The target is [ribosomal protein bS18]-alanine N-acetyltransferase from Rhodobacterales.

Target sequence: MKPEKLANIHAAAFPKGRSWSTAEFRKMQDNPYTYLTTEEHGFAIWRSIANEAELLTIAVHPSQQNRGFGNSLMQNWMAQAAETANTAFLEVATNNASACKLYEKFGFLTVSLRKNYYAIEKGFIHAKLMRARLPFTHIQRAQ

Starting nanobody, numbered sequentially along the chain: QVQLVESGGGLVQPGRSLRLSCAASGYPIEFFSMAWYRQAPGKQRELVASISFLDRTNYADSVKGRFTISRDNGKNTVYLQMNSLKPEDTAVYYCNVYNYDYWGQGTQVTVSS

Predicted structure:
């Protein structure tokens, strides 16, 4: 997926937050520690250092949300990260209920709350750090 | 393995400046987000400043306009320029790979008459 398409999807998915520019996506792709996981209408960007992997952003085009692409992206990036890491983590706004719910489904638990700090580029006052063990064992669960 | 060593702390009078350094090894910092935290006695560790792998900076409200985070990728070093220091800035300052559990040992900054 080309940087221009990544930027278009990201801008559509984060209209009130600060989305990444095409140039910023090019810089991300030149980063040897950063990985791109794609689906037809979305992507996840994550990175790995030592035994830890961080989800940096995940976006599904708003026209295609609630069609399982978020679940598929989570499954795929976490499986790839598990090849080199035993822990995954991410930062999410405390008021982003849908994202928090998605992450909890994949074994992410809150380990820290970040208060009294502006994430102006993310448009959030408070965020939380969540962690999960890798590999994620997706056992068939009753729905 | 990431290792972080802070330096540049000391005792200074209010209104003066200090520059903290964080020398990193193990990985090139240019590809990571880096942060400075501080912890005063009896208080929780708080985020002071961050610089993202995309060079976006953020600052706590209490230091905005007085502190500047920067990095020199050639020296693999992160800096915190602290101007107009106040007694309230007294703390141990820690360098961190942002959101990772990799911390330096800290450097003490004391602002006192």
């Amino acid at each position: 997926m080309k940087p221009e398409k990544l930027a278009n999807i990201h801008a559509a998915a984060f209209p009130k937050g600060r989305s990444w520019s095409t140039a910023e996506f090019r810089k991300m792709q030149d980063n040897p520690y950063t990985y791109l996981t794609t689906e037809e209408h979305g992507f996840a960007i994550w990175r790995s250092i030592a035994n830890e992997a961080e989800l940096l952003t995940i976006a599904v085009h708003p026209s295609q949300q609630n069609r399982g692409f978020g679940n598929s992206l989570m499954q795929n990036w976490m499986a790839q990260a598990a090849e080199t890491a035993n822990t995954a983590f991410l930062e999410v706004a405390t008021n982003n209920a849908s994202a928090c719910k998605l992450y909890e489904k994949f074994g992410f638990l809150t380990v820290s709350l970040r208060k009294n700090y502006y994430a102006i580029e993310k448009g959030f006052i408070h965020a939380k750090l969540m962690r999960a063990r890798l590999p994620f064992t997706h056992i068939q669960r009753a729905q | 393995q990431v290792q972080l060593v802070e330096s540049g702390g000391g005792l200074v009078q209010p209104g003066r400046s200090l520059r903290l350094s964080c020398a990193a090894s193990g990985y090139p910092i240019e590809f990571f987000s880096m942060a400075w935290y501080r912890q005063a006695p009896g208080k929780q560790r708080e985020l002071v400043a961050s610089i993202s792998f995309l060079d976006r900076t953020n600052y706590a409200d209490s230091v905005k306009g007085r502190f500047t985070i920067s990095r020199d990728n050639g020296k693999n070093t992160v800096y915190l320029q602290m101007n107009s220091l106040k007694p309230e800035d007294t703390a141990v300052y820690y360098c961190n790979v942002y959101n990772y559990d990799y911390w330096g040992q800290g450097t003490q900054v004391t602002v006192s008459s």

Every structure here is computed, and every verdict on binding comes from a prediction about the interface rather than a measurement.

What does N58L/Y59T do in the binder's CDR2?

Result: Predicted binding is essentially unchanged. N58 only grazes target Y117, whereas leucine rests against it, and position 59 makes no lasting target contact as either tyrosine or threonine. The added packing brings no evident gain, and the starting design remains the reference.

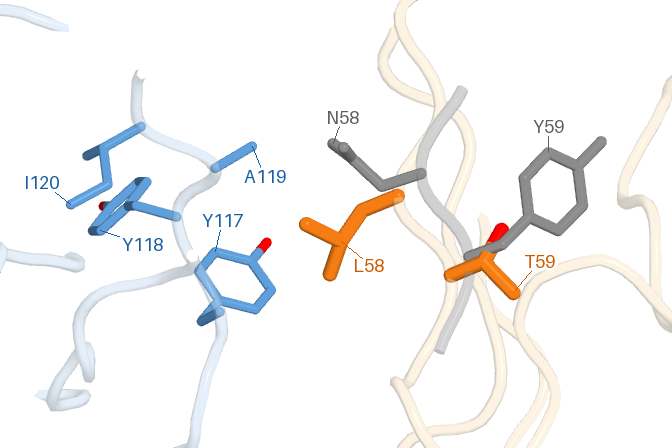
N58L/Y59T near target Y117, Y118, A119 and I120, with old side chains gray, new ones orange and target residues blue. Each close-up shows one of several predicted models, with close polar atoms joined by dashes; the text goes by what most predictions agree on, which may be fewer bonds.

How does the binder respond to Y27L in CDR1 together with N99T in CDR3?

Result: The predicted effect is positive, and this variant becomes the reference. Y27 lies against target Y33 and I49, while the smaller leucine keeps only I49. N99 hydrogen-bonds to target E91 and R114 and touches L129; threonine bonds to target E54 instead. The pose also shifts, so a better overall fit may be responsible, and neither substitution can take the credit alone.

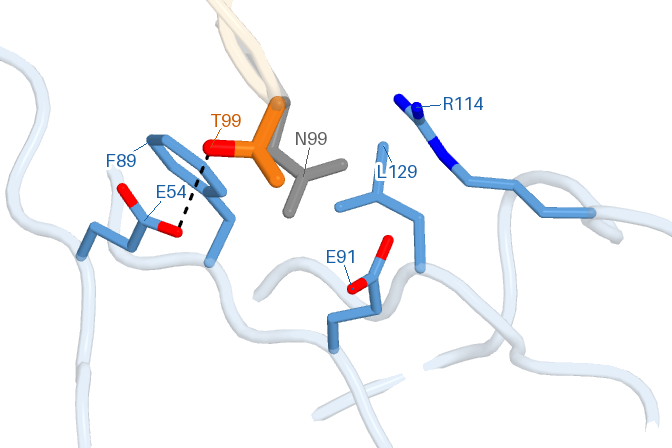
N99T with target E54, F89, E91, R114 and L129.

What happens with R56Y in CDR2?

Result: Predicted binding is reduced, and the reference stays. Although binder R56 lies against the like-charged target R18, it forms a salt bridge with target E24 and a hydrogen bond to the S19 backbone. The tyrosine variant cannot be placed reliably, so its contacts are unknown, but losing the charge that pairs with E24 is a plausible cause.

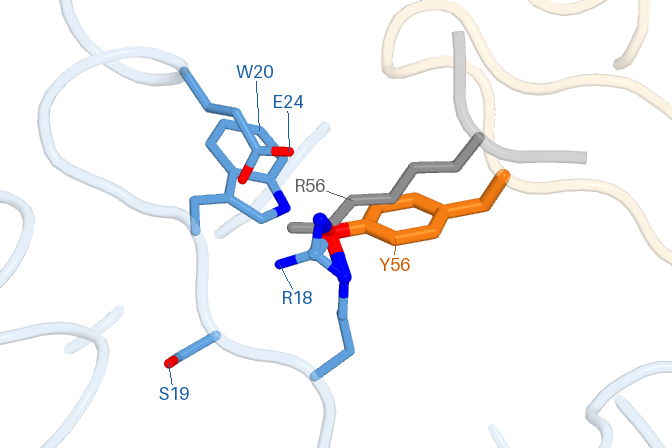
R56Y with target R18, S19, W20 and E24.

How does F32R/Y98K, spanning CDR1 and CDR3, fare?

Result: The pair is predicted to diminish binding greatly and is dropped. In the reference, F32 nestles against target Y33, R47 and I49, and Y98 hydrogen-bonds to target E91. The variant has no trustworthy pose. Arginine at 32 would bring a positive charge to a largely nonpolar spot beside target R47, which could be costly, though the lysine may also contribute.

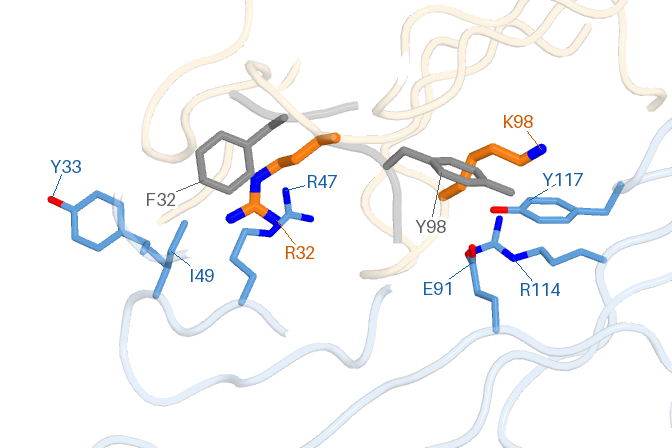
Y98K/F32R with target Y33, R47, I49, E91, R114 and Y117.

What comes of combining L27I in CDR1 with F53G in CDR2?

Result: The predicted effect is strongly negative, so the reference holds. Binder L27 touches target I49, and F53 sits against the hydrophobic target residues W20, M28 and L56. The variant's position on the target is uncertain. Isoleucine mainly alters branching while glycine removes an entire aromatic side chain, making F53G the likelier, though unproven, cause.

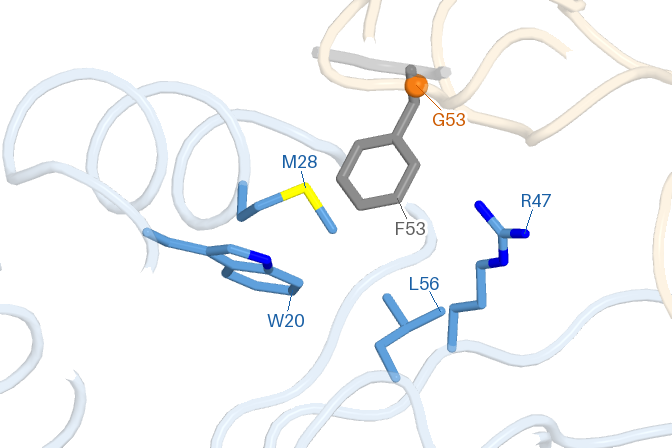
F53G with target W20, M28, R47 and L56.

What is the effect of Y100R in CDR3?

Result: Predicted binding is improved, and R100 is carried forward. The tyrosine hydrogen-bonds to target R47 and lies against I49 and F89. Arginine keeps the F89 contact and forms salt bridges with target E52 and E54, which appear to outweigh having the positive R47 nearby.

The pose moves as well. Binder F31 now reaches target I49, while R56 and Y98 gain hydrogen bonds involving the backbone, with target G17 and R114 respectively. Binder P28 and F32 leave target Y33, and F31 loses its backbone bond to target N31.

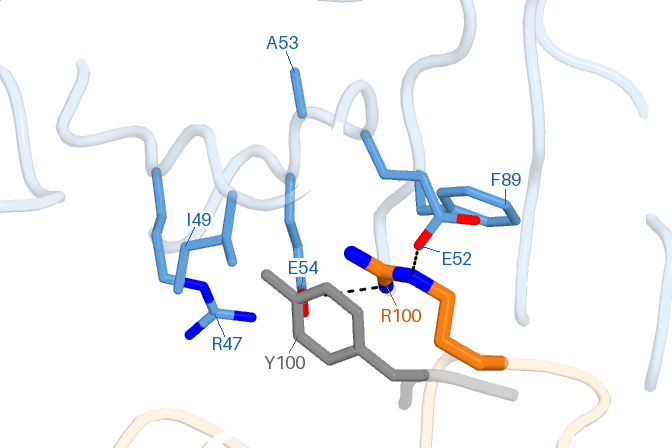
Y100R with target R47, I49, E52, A53, E54 and F89.

How does T99H play out next door in CDR3?

Result: Predicted binding is sharply reduced, and threonine stays. T99 both touches and hydrogen-bonds to target E54. Histidine instead bonds to target E91 and presses against it and L129, partners that the original asparagine also had. Binder Y98 loses its backbone bond to target R114, and Y102 its bond to target E52, suggesting that the larger ring unsettles the surrounding loop.

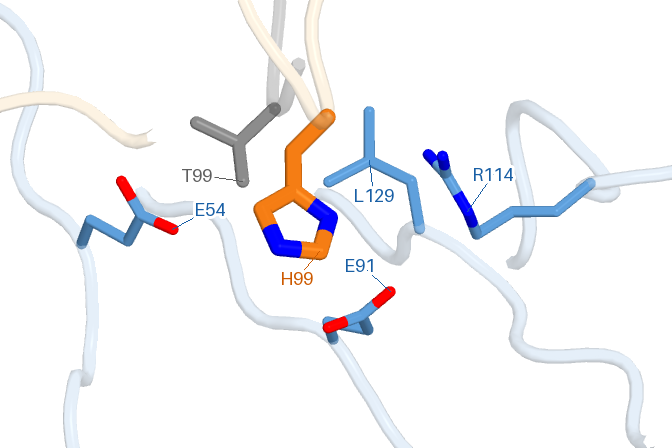
T99H with target E54, E91, R114 and L129.

What does L54E do in CDR2?

Result: Its predicted effect is strongly negative, and it is not kept. Binder L54 fits against target W20, E24 and M28. No dependable pose emerges with glutamate, but a carboxylate would probably be ill suited to the greasy W20 and M28 and repelled by E24.

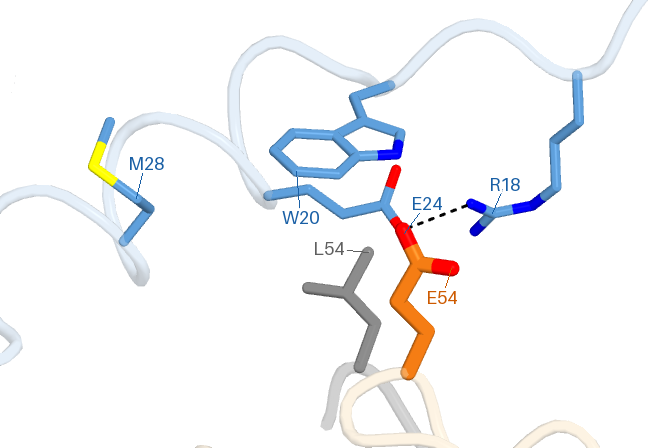
L54E with target R18, W20, E24 and M28.

What follows from Y98F/R100Y in CDR3?

Result: This variant is predicted to diminish binding, leaving the reference in place. F98 still lies against target E91, R114 and Y117, but lacks the tyrosine's hydrogen bond to E91 and its backbone bond to R114. Y100 rests on target I49 and F89, giving up the salt bridges to E52 and E54.

Elsewhere, some packing is gained, as between binder L47 and target Y117, and some lost, as between binder L54 and target M28. The decline fits the earlier preference for R100, although Y98F may share in it.

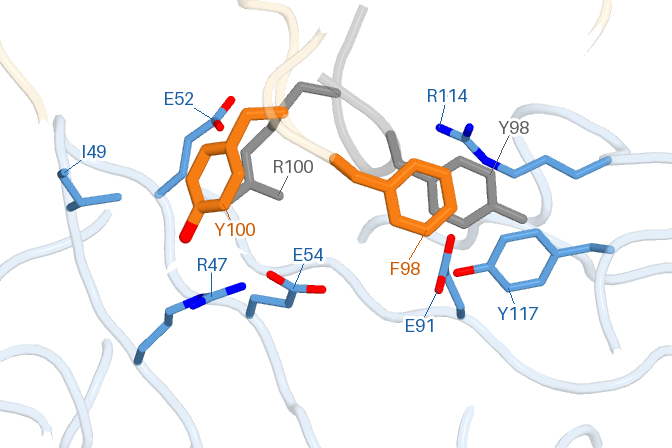
R100Y/Y98F with target R47, I49, E52, E54, E91, R114 and Y117.

How does the binder take F31Q in CDR1?

Result: F31Q is predicted to boost binding and joins the reference. Phenylalanine lies against target N31, Y33 and I49, with its backbone bonded to target R47. Glutamine preserves the Y33, I49 and R47 interactions and turns the contact with N31 into a hydrogen bond. An amide seems to suit this partly polar spot better than a ring.

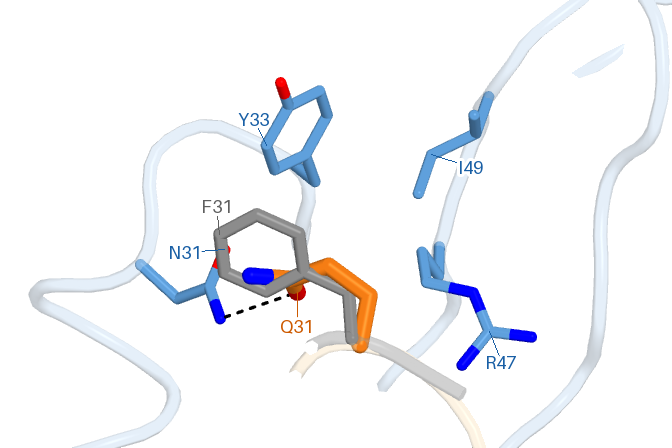
F31Q with target N31, Y33, R47 and I49.

What about Y59F in CDR2 alongside N96W in CDR3?

Result: The predicted effect is negative, and neither substitution is retained. Position 59 has no persistent target contact either way. N96 only brushes target R114, whereas tryptophan leans on target Y117. Binder T99 and R100 gain packing with target L129 and E52 respectively, but R100 loses a backbone hydrogen bond to R114. The bulky ring may displace the loop, though the variant does not isolate it.

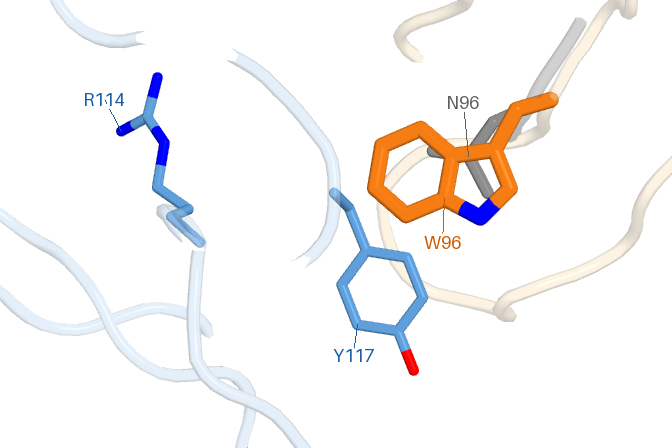
N96W with target R114 and Y117.

How does N58Q/R100K, in CDR2 and CDR3, compare?

Result: Predicted binding is greatly reduced, so the reference stands. In the current pose N58 hydrogen-bonds to the backbone of target Y117, while glutamine merely skims Y117, Y118 and A119. K100 keeps the salt bridge to target E52 but loses arginine's interactions with E54, F89 and R114. Binder Y102 also loses its bond to E52, while T99 picks up target L129. Lysine may be unable to replace arginine's broad, flat guanidinium group, but N58Q could contribute too.

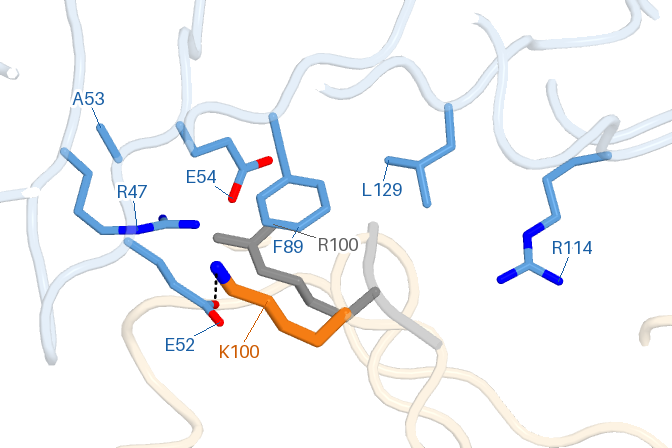
R100K with target R47, E52, A53, E54, F89, R114 and L129.

What does R56Y do in the present reference?

Result: The predicted effect is strongly negative, and arginine remains. Binder R56 now hydrogen-bonds to the backbones of target G17 and S19 besides pairing with E24. Tyrosine again leaves the pose in doubt. A neutral ring with a hydroxyl presumably cannot replace this mix of charge and hydrogen bonding.

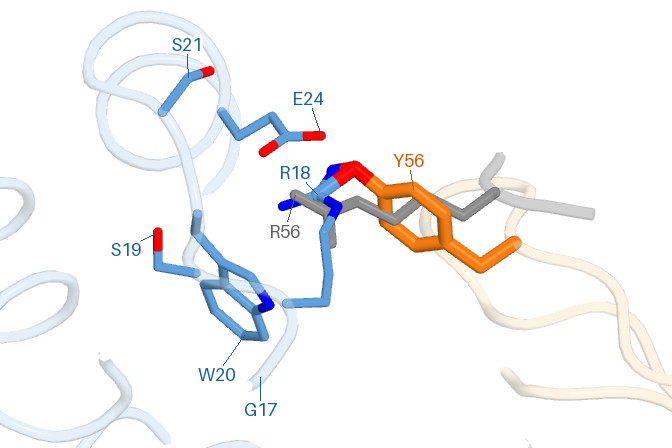
R56Y with target G17, R18, S19, W20, S21 and E24.

What happens when CDR3 receives Y98R/D101E?

Result: Predicted binding is improved, making this variant the reference. R98 replaces the tyrosine's hydrogen bond and packing at target E91 with a salt bridge, and keeps the backbone bond to target R114. D101 hardly reaches R114, but the longer glutamate forms a salt bridge with it, hydrogen-bonds to target S112 and touches L129. Both substitutions complement target charges, and their shares of the gain cannot be separated.

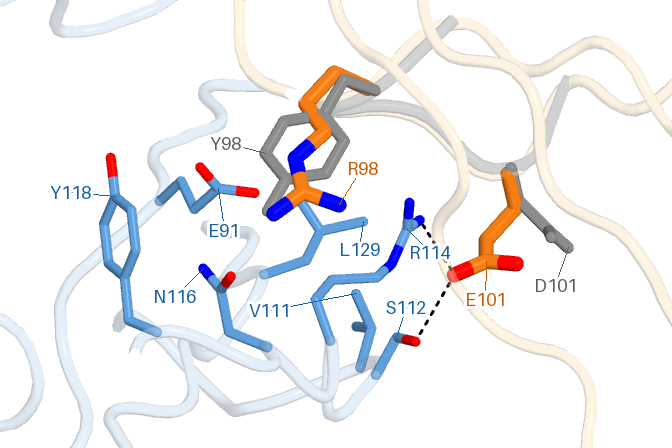
Y98R/D101E with target E91, V111, S112, R114, N116, Y118 and L129.

What is the effect of P28V in CDR1?

Result: P28V is predicted to diminish binding severely and is set aside. Proline rests on target I49, whereas valine finds no stable contact. Binder Q31 also leaves I49, F32 leaves target R47, and F53 loses target W20. New contacts, from binder Q31 and F53 to R47 and from framework Q44 to target K115, apparently do not compensate. Proline's rigid backbone may help hold the loop in shape.

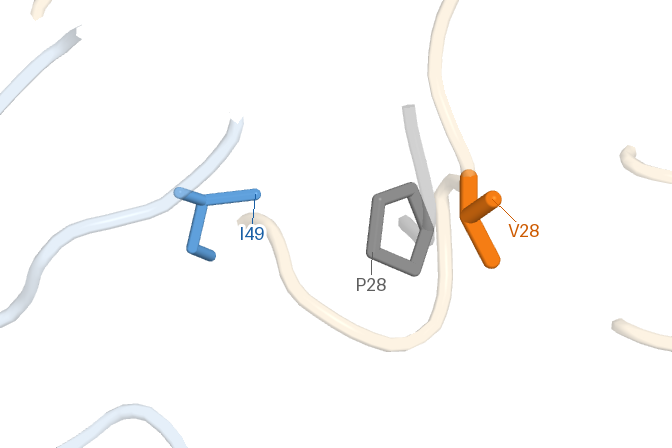
P28V with target I49.

The best design overall carries Y27L/F31Q/Y98R/N99T/Y100R/D101E. Its modelled interface is confident, and its predicted binding is far better than that of the start.

Final sequence: QVQLVESGGGLVQPGRSLRLSCAASGLPIEQFSMAWYRQAPGKQRELVASISFLDRTNYADSVKGRFTISRDNGKNTVYLQMNSLKPEDTAVYYCNVRTREYWGQGTQVTVSS

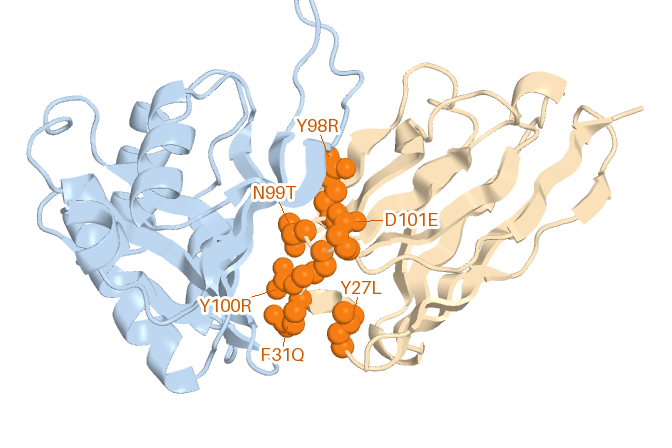
The whole final complex, with the target pale blue, the binder pale orange and side chains that differ from the start as orange spheres.

What does this target want from a binder?

In CDR3, the predictions favor side chains matched to the charges on the target's strands. Binder R100, the best supported, engages target E52 and E54, with a small, polar T99 beside it bonding to E54. R98 and E101, favored as a pair, meet target E91 and R114. Binder N96 and Y102 add hydrogen bonds to target R114 and E52.

In CDR2, they favor hydrophobic F53 and L54 against target W20 and M28, flanked by R56 pairing with target E24. Binder D55 pairs with target K27, though it is never varied. In CDR1, they favor P28 and F32 against target I49, and a polar Q31 that can bond to target N31.

The predictions argue against an acid at binder position 54, tyrosine at 56 or 100, histidine at 99 and valine at 28. F32R, F53G, N96W and R100K also look unfavorable, although each appears only with another substitution. Extra packing on target Y117 shows no predicted benefit in the variants that add it.